On the Escherichia coli effector NleG, the nanobody studied here covered a surface made mostly of two loops, both carrying proline and aliphatic side chains, and a neighbouring helix with charged residues beside a leucine. Every structure was predicted and every binding outcome inferred from those predictions, with nothing measured.

Target sequence: MLRNRILSALPGMGGRNSLQEKISECAFTVDIEKLQCPITLEQPEKGIFVKNSDGSDVCTLFDAAAFSRLTGEDLPHPLTREPITSSMIVSQEQCIYDQAKGNFVIK

Starting nanobody: QVQLQESGGGLVEAGGSLRLSCLGSGLTSPMDTMGWFRQAPGKEREFVASINRDGKLINYADSVKGRFTISRDNAKNTVYLQMSSLKPEDTAVYYCAGKQGFRPNVWGQGTQVTVSS

Here is the predicted structure of the unmutated complex.
């Protein structure tokens, strides 16, 4: 968990820096077929799970690079239009597929 | 029921240009994401470009950056792909795709683009 502190030294970068750190920490290589990113419309090679809102237990899979650009542009969640917070970004191990919902959920 | 229809494909010489259109029907609001994919004979379908609802987030495959431009007109429920500096390796069936809410992606039937040398 060692970080280069250069990014944390820049004024006004704390919130964006926190999201990018969480994205890097939680991104994973996708090996589950039929999972498509709402930004790229295809299954990502490197993915990230993001809760649909801060209070939701339901997660959407995104391409990690596309999601990083979304957050860098300060854009909201593409499907719910909720603001994106670092608590919405979760690790692969926190999620399990719920067949009844046809989506991933927090364990 | 949402449907997507591509148009604008055809035969064009290398170095030429072509504009593809994709019309959405059955929509009550603009799609959250629209995009273009292509499939050449004997190859897997590959991503070309995508654009979010308000046009602020655009992604391109590396192979088309600087040559292709995606855009959309939400009043017409249409997404465009302006293709320039076309190469024979751009020859493929081009598919439009869209995402609305948490529903599965919607796909068009495809339009053939053929780039002759």

Residues are numbered sequentially along each chain, not by an antibody scheme. The target's first loop, Q36 to E42, met binder T33 in CDR1, S50 in CDR2, K99 and N105 in CDR3, and framework residues F37 and F47. The target helix, bearing R69, L70 and E73, faced CDR2. The second target loop, L75 to R81, lay against residues from all three CDRs. Each design was compared with its parent, the best design at that point.

## Design 1: L57K/G98S

With L57K/G98S, the binder was predicted to bind far less avidly. Binder L57 had rested against target I39, R69 and L70, while G98 only grazed target L41. The variant could not be placed reliably. A charge in the greasy site around L57 was a plausible cause, although neither change was tested alone.

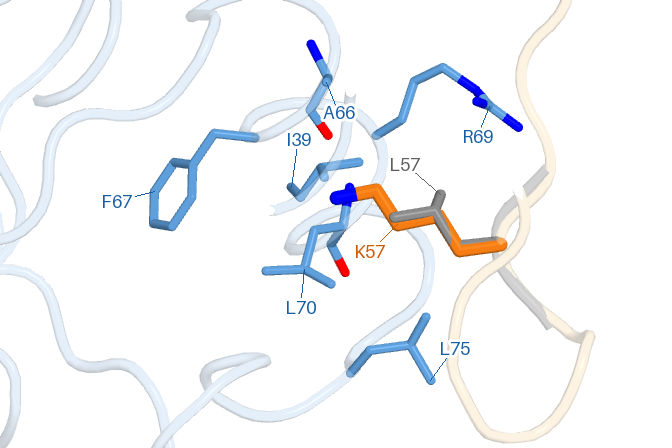
L57K laid onto the parent's pose near target I39, R69 and L70, with the old side chain gray, the new one orange and target residues blue. In every panel, a dashed line is a polar contact in that particular model; the text counts only contacts that most of the models share.

## Design 2: T33Q/N105S

Modelled against the target, T33Q/N105S showed a large loss in affinity. Binder T33 had hydrogen-bonded to the backbone of target P38 and touched I39 and L41, and binder N105 had bonded to target Q36 and the L41 backbone. No dependable pose emerged. Glutamine may have been too long for this loop, or serine too short.

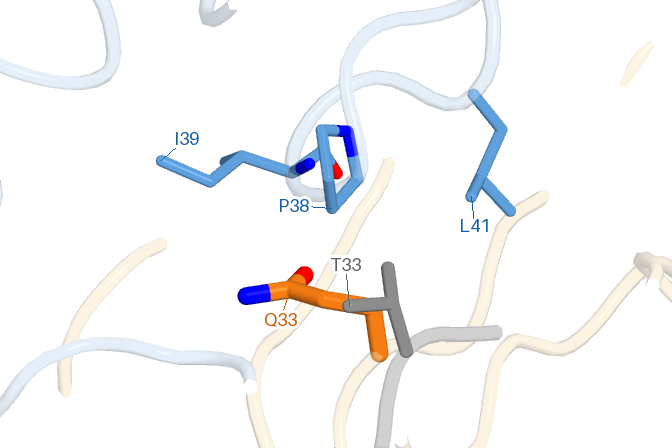
T33Q beside target P38, I39 and L41.

## Design 3: I58Q

If tested, I58Q would be expected to come out behind the parent. Binder I58 had hydrogen-bonded to target R69 through its own backbone, and the variant's placement was uncertain. Since glutamine offers the same backbone, that contact did not explain the loss.

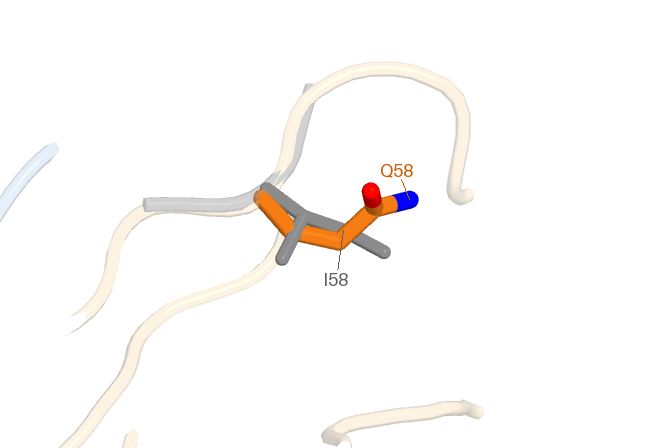
I58Q, with no target residue near enough to draw.

## Design 4: I58Q/G101P

With I58Q/G101P, predicted binding was much weaker, and the complex was again poorly defined. Binder G101 had only brushed target L79. The drop exceeded that for I58Q alone, suggesting that proline restricted a CDR3 conformation that glycine allowed.

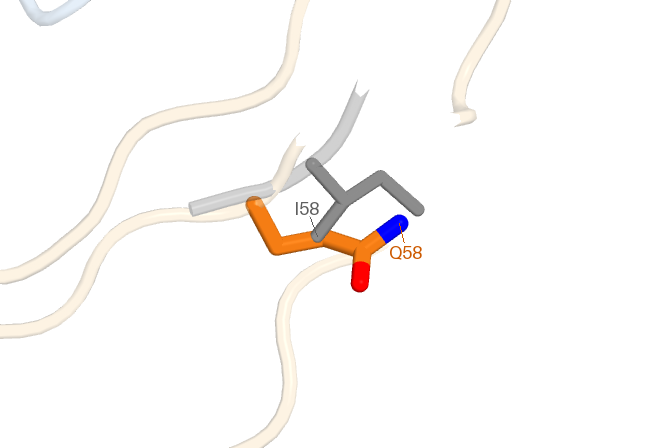
I58Q in the double variant, with no target residue within drawing range.

## Design 5: D32L

Variant D32L gave a large loss in computed affinity and no trustworthy pose. Binder D32 had leaned on target L79 and formed a salt bridge with R81. Leucine can form neither salt bridges nor side-chain hydrogen bonds, so this position probably needed a polar group.

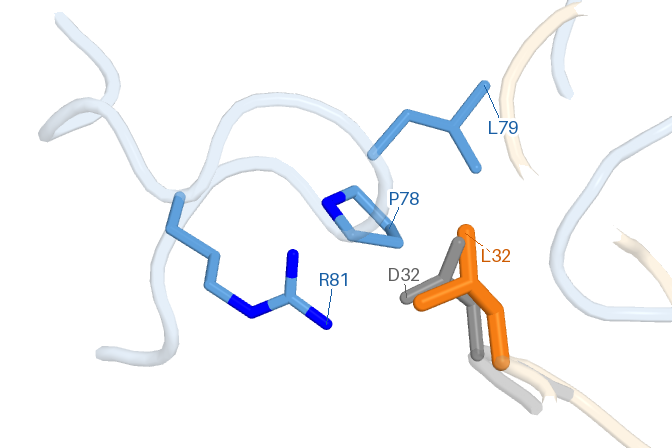
D32L laid onto the parent's pose near target P78, L79 and R81.

## Design 6: D32N/N52Y/K99R

D32N/N52Y/K99R was predicted to come out ahead, and it became the parent. Binder N32 exchanged the salt bridge for a hydrogen bond to the backbone of target P78. Where binder N52 had scarcely reached target L75, Y52 lay against I39, L70 and P78. Binder R99 kept the lysine's contact with target P38 but not those with L41 and L79.

Nearby, binder T33 gained a bond to the backbone of target I39, and binder S50 moved its bond from there to the T40 backbone. Covering hydrophobic surface with a ring was a plausible benefit, but the credit belonged to the changes jointly.

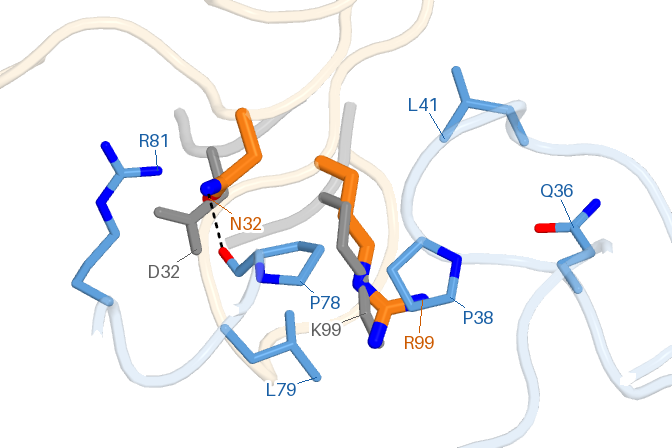
K99R and D32N among target Q36, P38, L41, P78, L79 and R81.

## Design 7: I58T

With I58T, the binder was expected to bind more avidly, and the change was kept. In the parent, binder I58 had only skimmed target R69. T58 restored the backbone hydrogen bond, and binder L57 regained contact with target I39. Threonine is β-branched like isoleucine, unlike the glutamine tried earlier, and may have held the strand in shape while better suiting solvent.

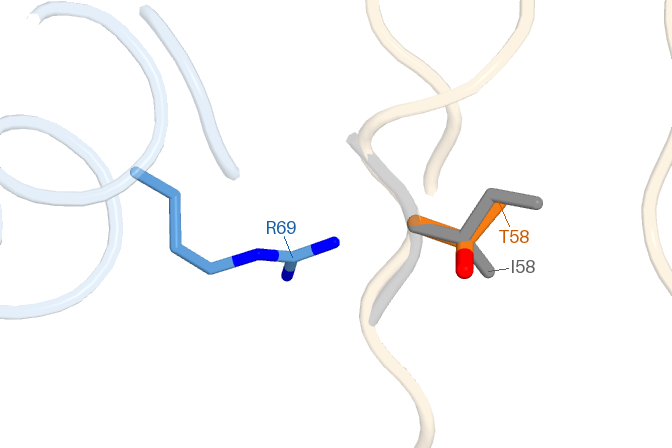
I58T beside target R69.

## Design 8: R99Q/F102K

Assessed against the target, R99Q/F102K showed a large loss in predicted affinity. Binder Q99 touched target P38 and L41, as R99 did in this parent. Binder F102, however, had covered target N52, L79 and T80, whereas K102 hardly reached N52. Lost hydrophobic packing was the more visible explanation, though removing the charge at 99 may also have mattered.

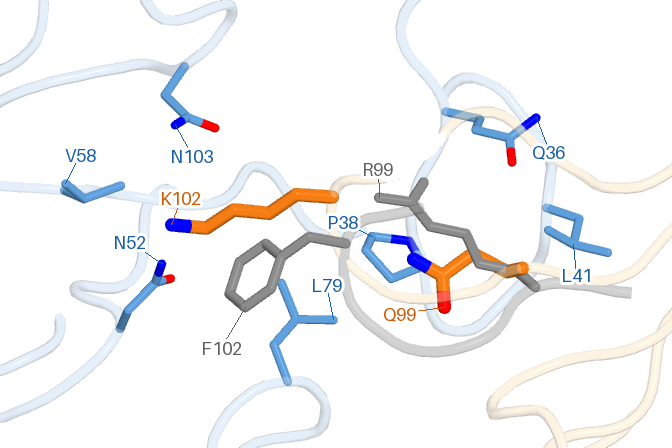
R99Q and F102K with target P38, L41, N52 and L79.

## Design 9: D54Y

In a test, D54Y would be expected to fall far behind the parent. Binder D54 had sat near the like charge of target E73, yet replacing it left no credible pose. Any relief from repulsion may have been outweighed by the ring's bulk or a disturbed CDR2 turn.

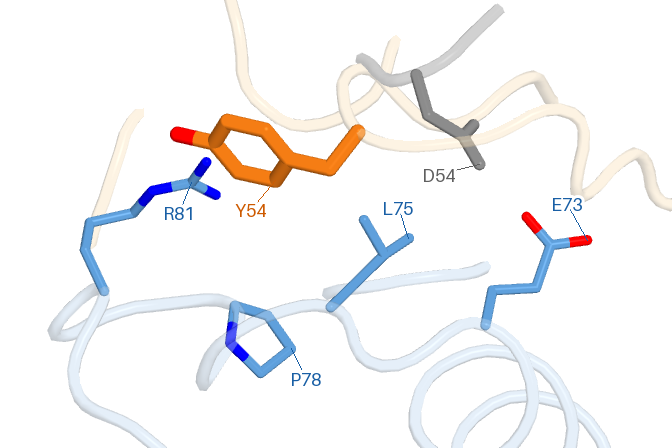
D54Y laid onto the parent's pose near target E73, L75, P78 and R81.

## Design 10: S50I/T58A

With S50I/T58A, the modelled binder held the target far less tightly. Binder I50 lost the serine's hydrogen bond to the backbone of target T40, and A58 lost the backbone bond to target R69. Binder Y52 and L57 also left target I39. New contacts from binder F37 and N105 to the first loop apparently did not compensate, and either change could have been responsible.

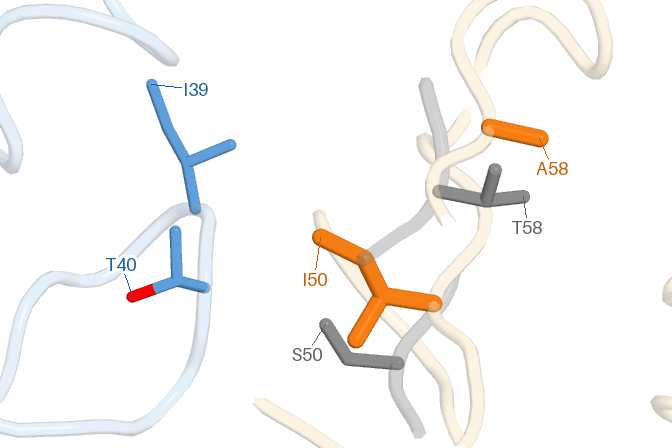
S50I and T58A with target I39 and T40.

## Design 11: G101N/F102L

Variant G101N/F102L brought a gain in computed affinity and became the parent. Binder N101 settled against target L79, which glycine had hardly touched. Binder L102 left the phenylalanine's site on target N52, L79 and T80 for C37, P38 and T60.

The pose shifted: binder N32 moved its bond from the target's P78 backbone to that of P38, binder T33 lost its own bond to P38, and binder Y52 reached target L75. Together, the changes may have let the CDR3 tip grip both target loops.

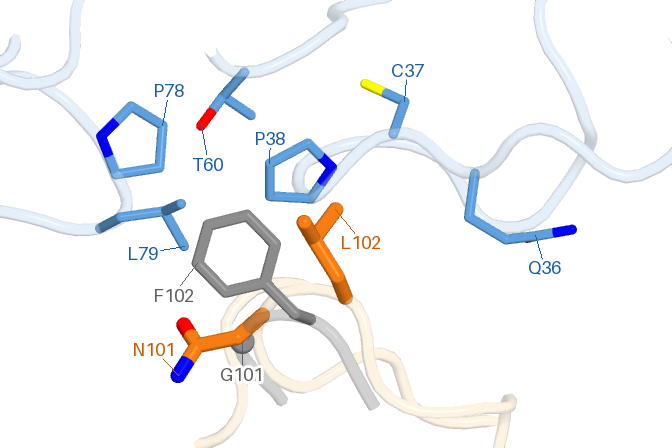
G101N and F102L near target C37, P38, T60 and L79, with the old binder laid onto the new pose.

## Design 12: T33A/R53E

T33A/R53E was predicted to finish behind the parent. Binder A33 touched target I39 and L41 but lacked the threonine's bond to the I39 backbone. Binder R53 had bonded to the backbone of target P78 while lying against the like-charged R81, and E53 instead formed a salt bridge with R81. The pose shifted, and the better charge pairing seemed insufficient to offset the lost bonds.

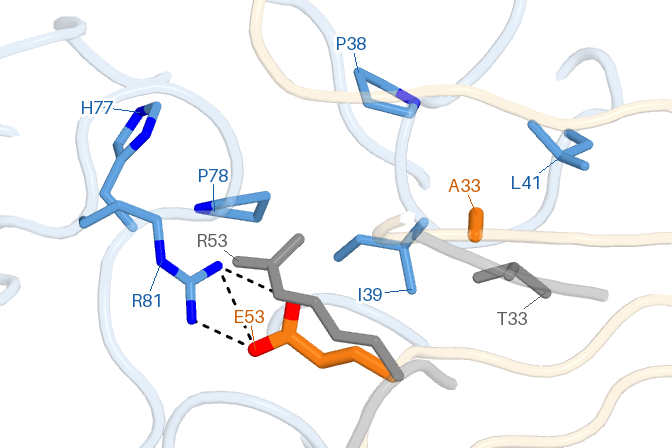
T33A and R53E with target I39, L41, P78 and R81.

## Design 13: T33A

With T33A alone, the binder was predicted to bind less avidly. Alanine again lay against target I39 and L41 without the hydrogen bond, and binder F37 and Y52 lost contact with target E42 and L75, respectively. This suggested that the threonine hydroxyl mattered, and that its removal could account for the preceding loss.

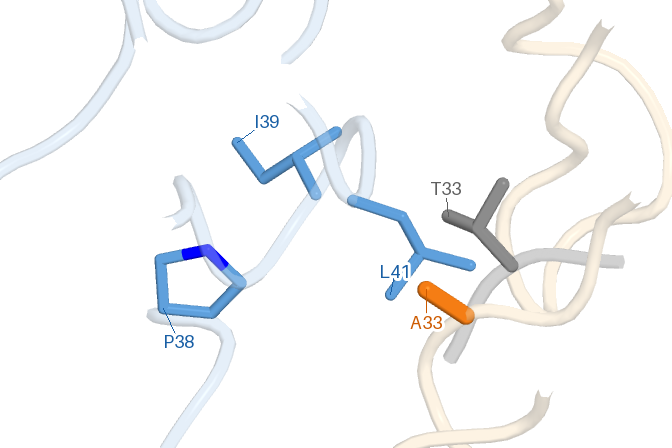
T33A beside target P38, I39 and L41.

## Design 14: R53E/D54N

Modelled against the target, R53E/D54N left affinity essentially unchanged, and the parent was retained. Binder E53 traded the bond to the target's P78 backbone for a salt bridge with R81. Binder N54 drew away from target L75, and binder N32 lost its bond to target P38. The gains and losses may have cancelled.

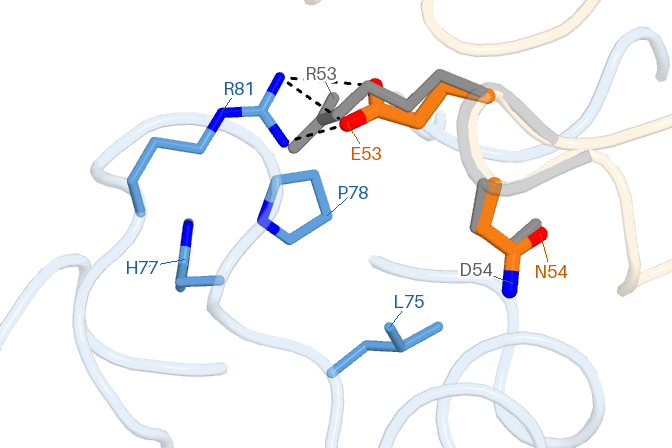
R53E and D54N with target L75, H77, P78 and R81.

## Design 15: Y52R/R53V/D54S

If tested, Y52R/R53V/D54S would be expected to trail the parent badly. Binder Y52 had covered target I39, L70 and L75, while R53 and D54 engaged the second target loop. No reliable complex was obtained. Arginine probably suited the hydrophobic patch poorly, but its effect could not be separated from the others.

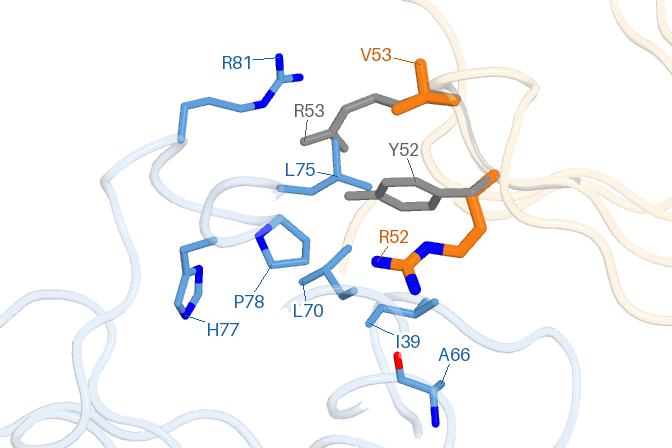
Y52R and R53V laid onto the parent's pose near target I39, L70, L75, P78 and R81.

## Design 16: T33V/L57F/N101G

With T33V/L57F/N101G, predicted binding was far weaker and the pose unresolved. Valine removed the hydroxyl that could bond to target I39, and glycine removed the side chain resting on target L79. Phenylalanine enlarged a residue nestled among target R69, L70, E73 and L75. Any of these could have contributed.

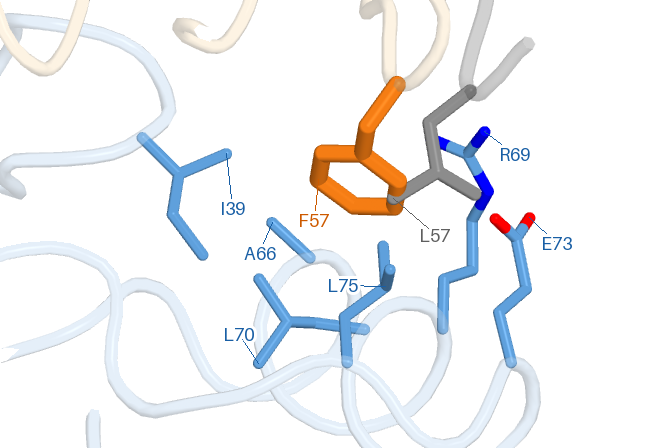
L57F in the triple variant, near target R69, L70, E73 and L75.

## Design 17: L57F

Variant L57F by itself gave a large loss in computed affinity, with no convincing placement. This change therefore sufficed for a drop like the preceding one. The leucine's niche against the target helix probably selected for shape as well as hydrophobicity, leaving little room for a rigid ring.

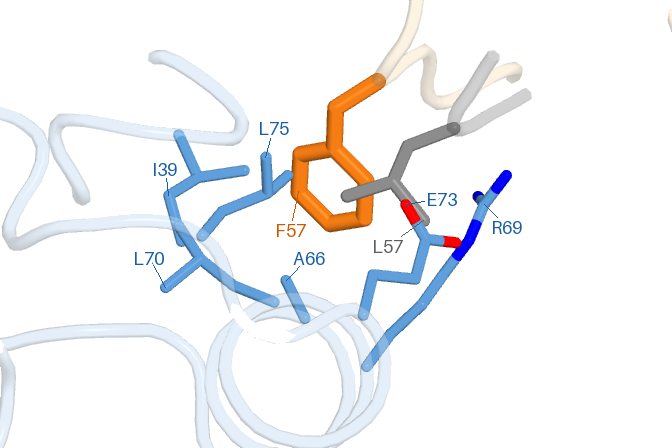
L57F among target I39, A66, R69, L70, E73 and L75.

## Design 18: R53E/L102F

R53E/L102F was predicted to come out behind the parent. Binder E53 again paired with target R81 in place of the P78 bond. Binder F102 abandoned target C37, P38 and T60 and returned to N52 and L79. Because R53E had been tolerated alongside D54N, the phenylalanine was the likelier cause, though it was not isolated.

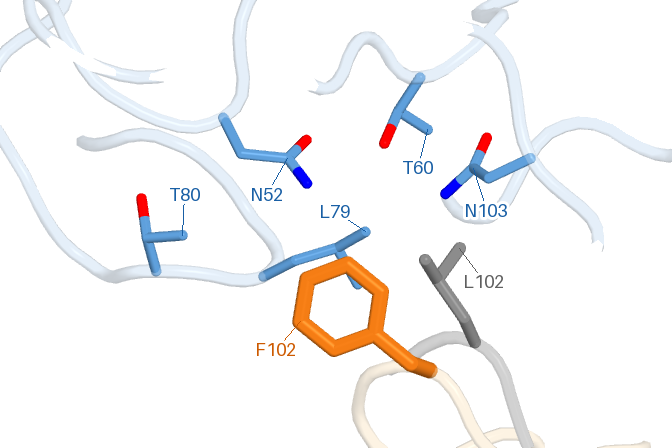
L102F near target N52, T60 and L79, with the old binder laid onto the new pose.

## The resulting interface

The best design overall was design 11, which carried D32N/N52Y/I58T/K99R/G101N/F102L. It was predicted to bind far better than the starting nanobody, although its interface was modelled with only moderate confidence.

Final sequence: QVQLQESGGGLVEAGGSLRLSCLGSGLTSPMNTMGWFRQAPGKEREFVASIYRDGKLTNYADSVKGRFTISRDNAKNTVYLQMSSLKPEDTAVYYCAGRQNLRPNVWGQGTQVTVSS

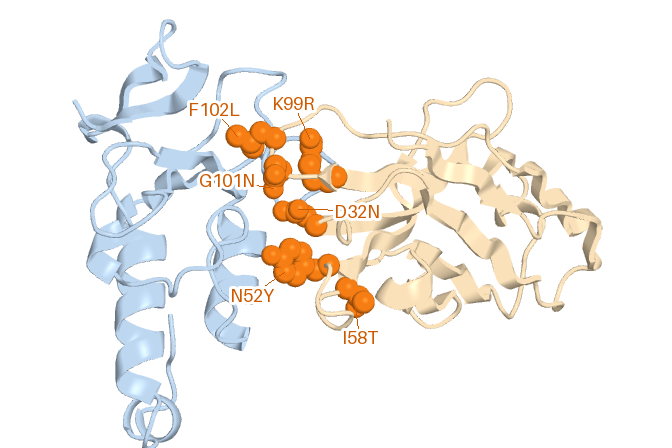
The final complex, with the target pale blue, the binder pale orange and side chains that differ from the start as orange spheres.

The predictions favored a binder that hydrogen-bonded to the backbone of the target's first loop, here through N32, T33, R99 and N105, with framework F37 and F47 packed alongside. On the hydrophobic patch of target I39, L70 and L75, they favored tyrosine at binder position 52 and leucine at 57, with T58 and N59 holding target R69. In CDR3, the preferred pair was N101 against target L79 and an aliphatic L102 against target C37, P38 and T60. Single changes supported the preferences at 33, 57 and 58 and the need for polarity at 32, while the rest relied on combined changes or contacts alone.

The predictions disfavored leucine at binder position 32, loss of the hydroxyl at 33, glutamine at 58 and aromatic rings at 54 or 57. Designs that put a positive charge at 52, 57 or 102 also fared poorly, and a salt bridge from position 53 to target R81 brought no net predicted gain in any combination tried.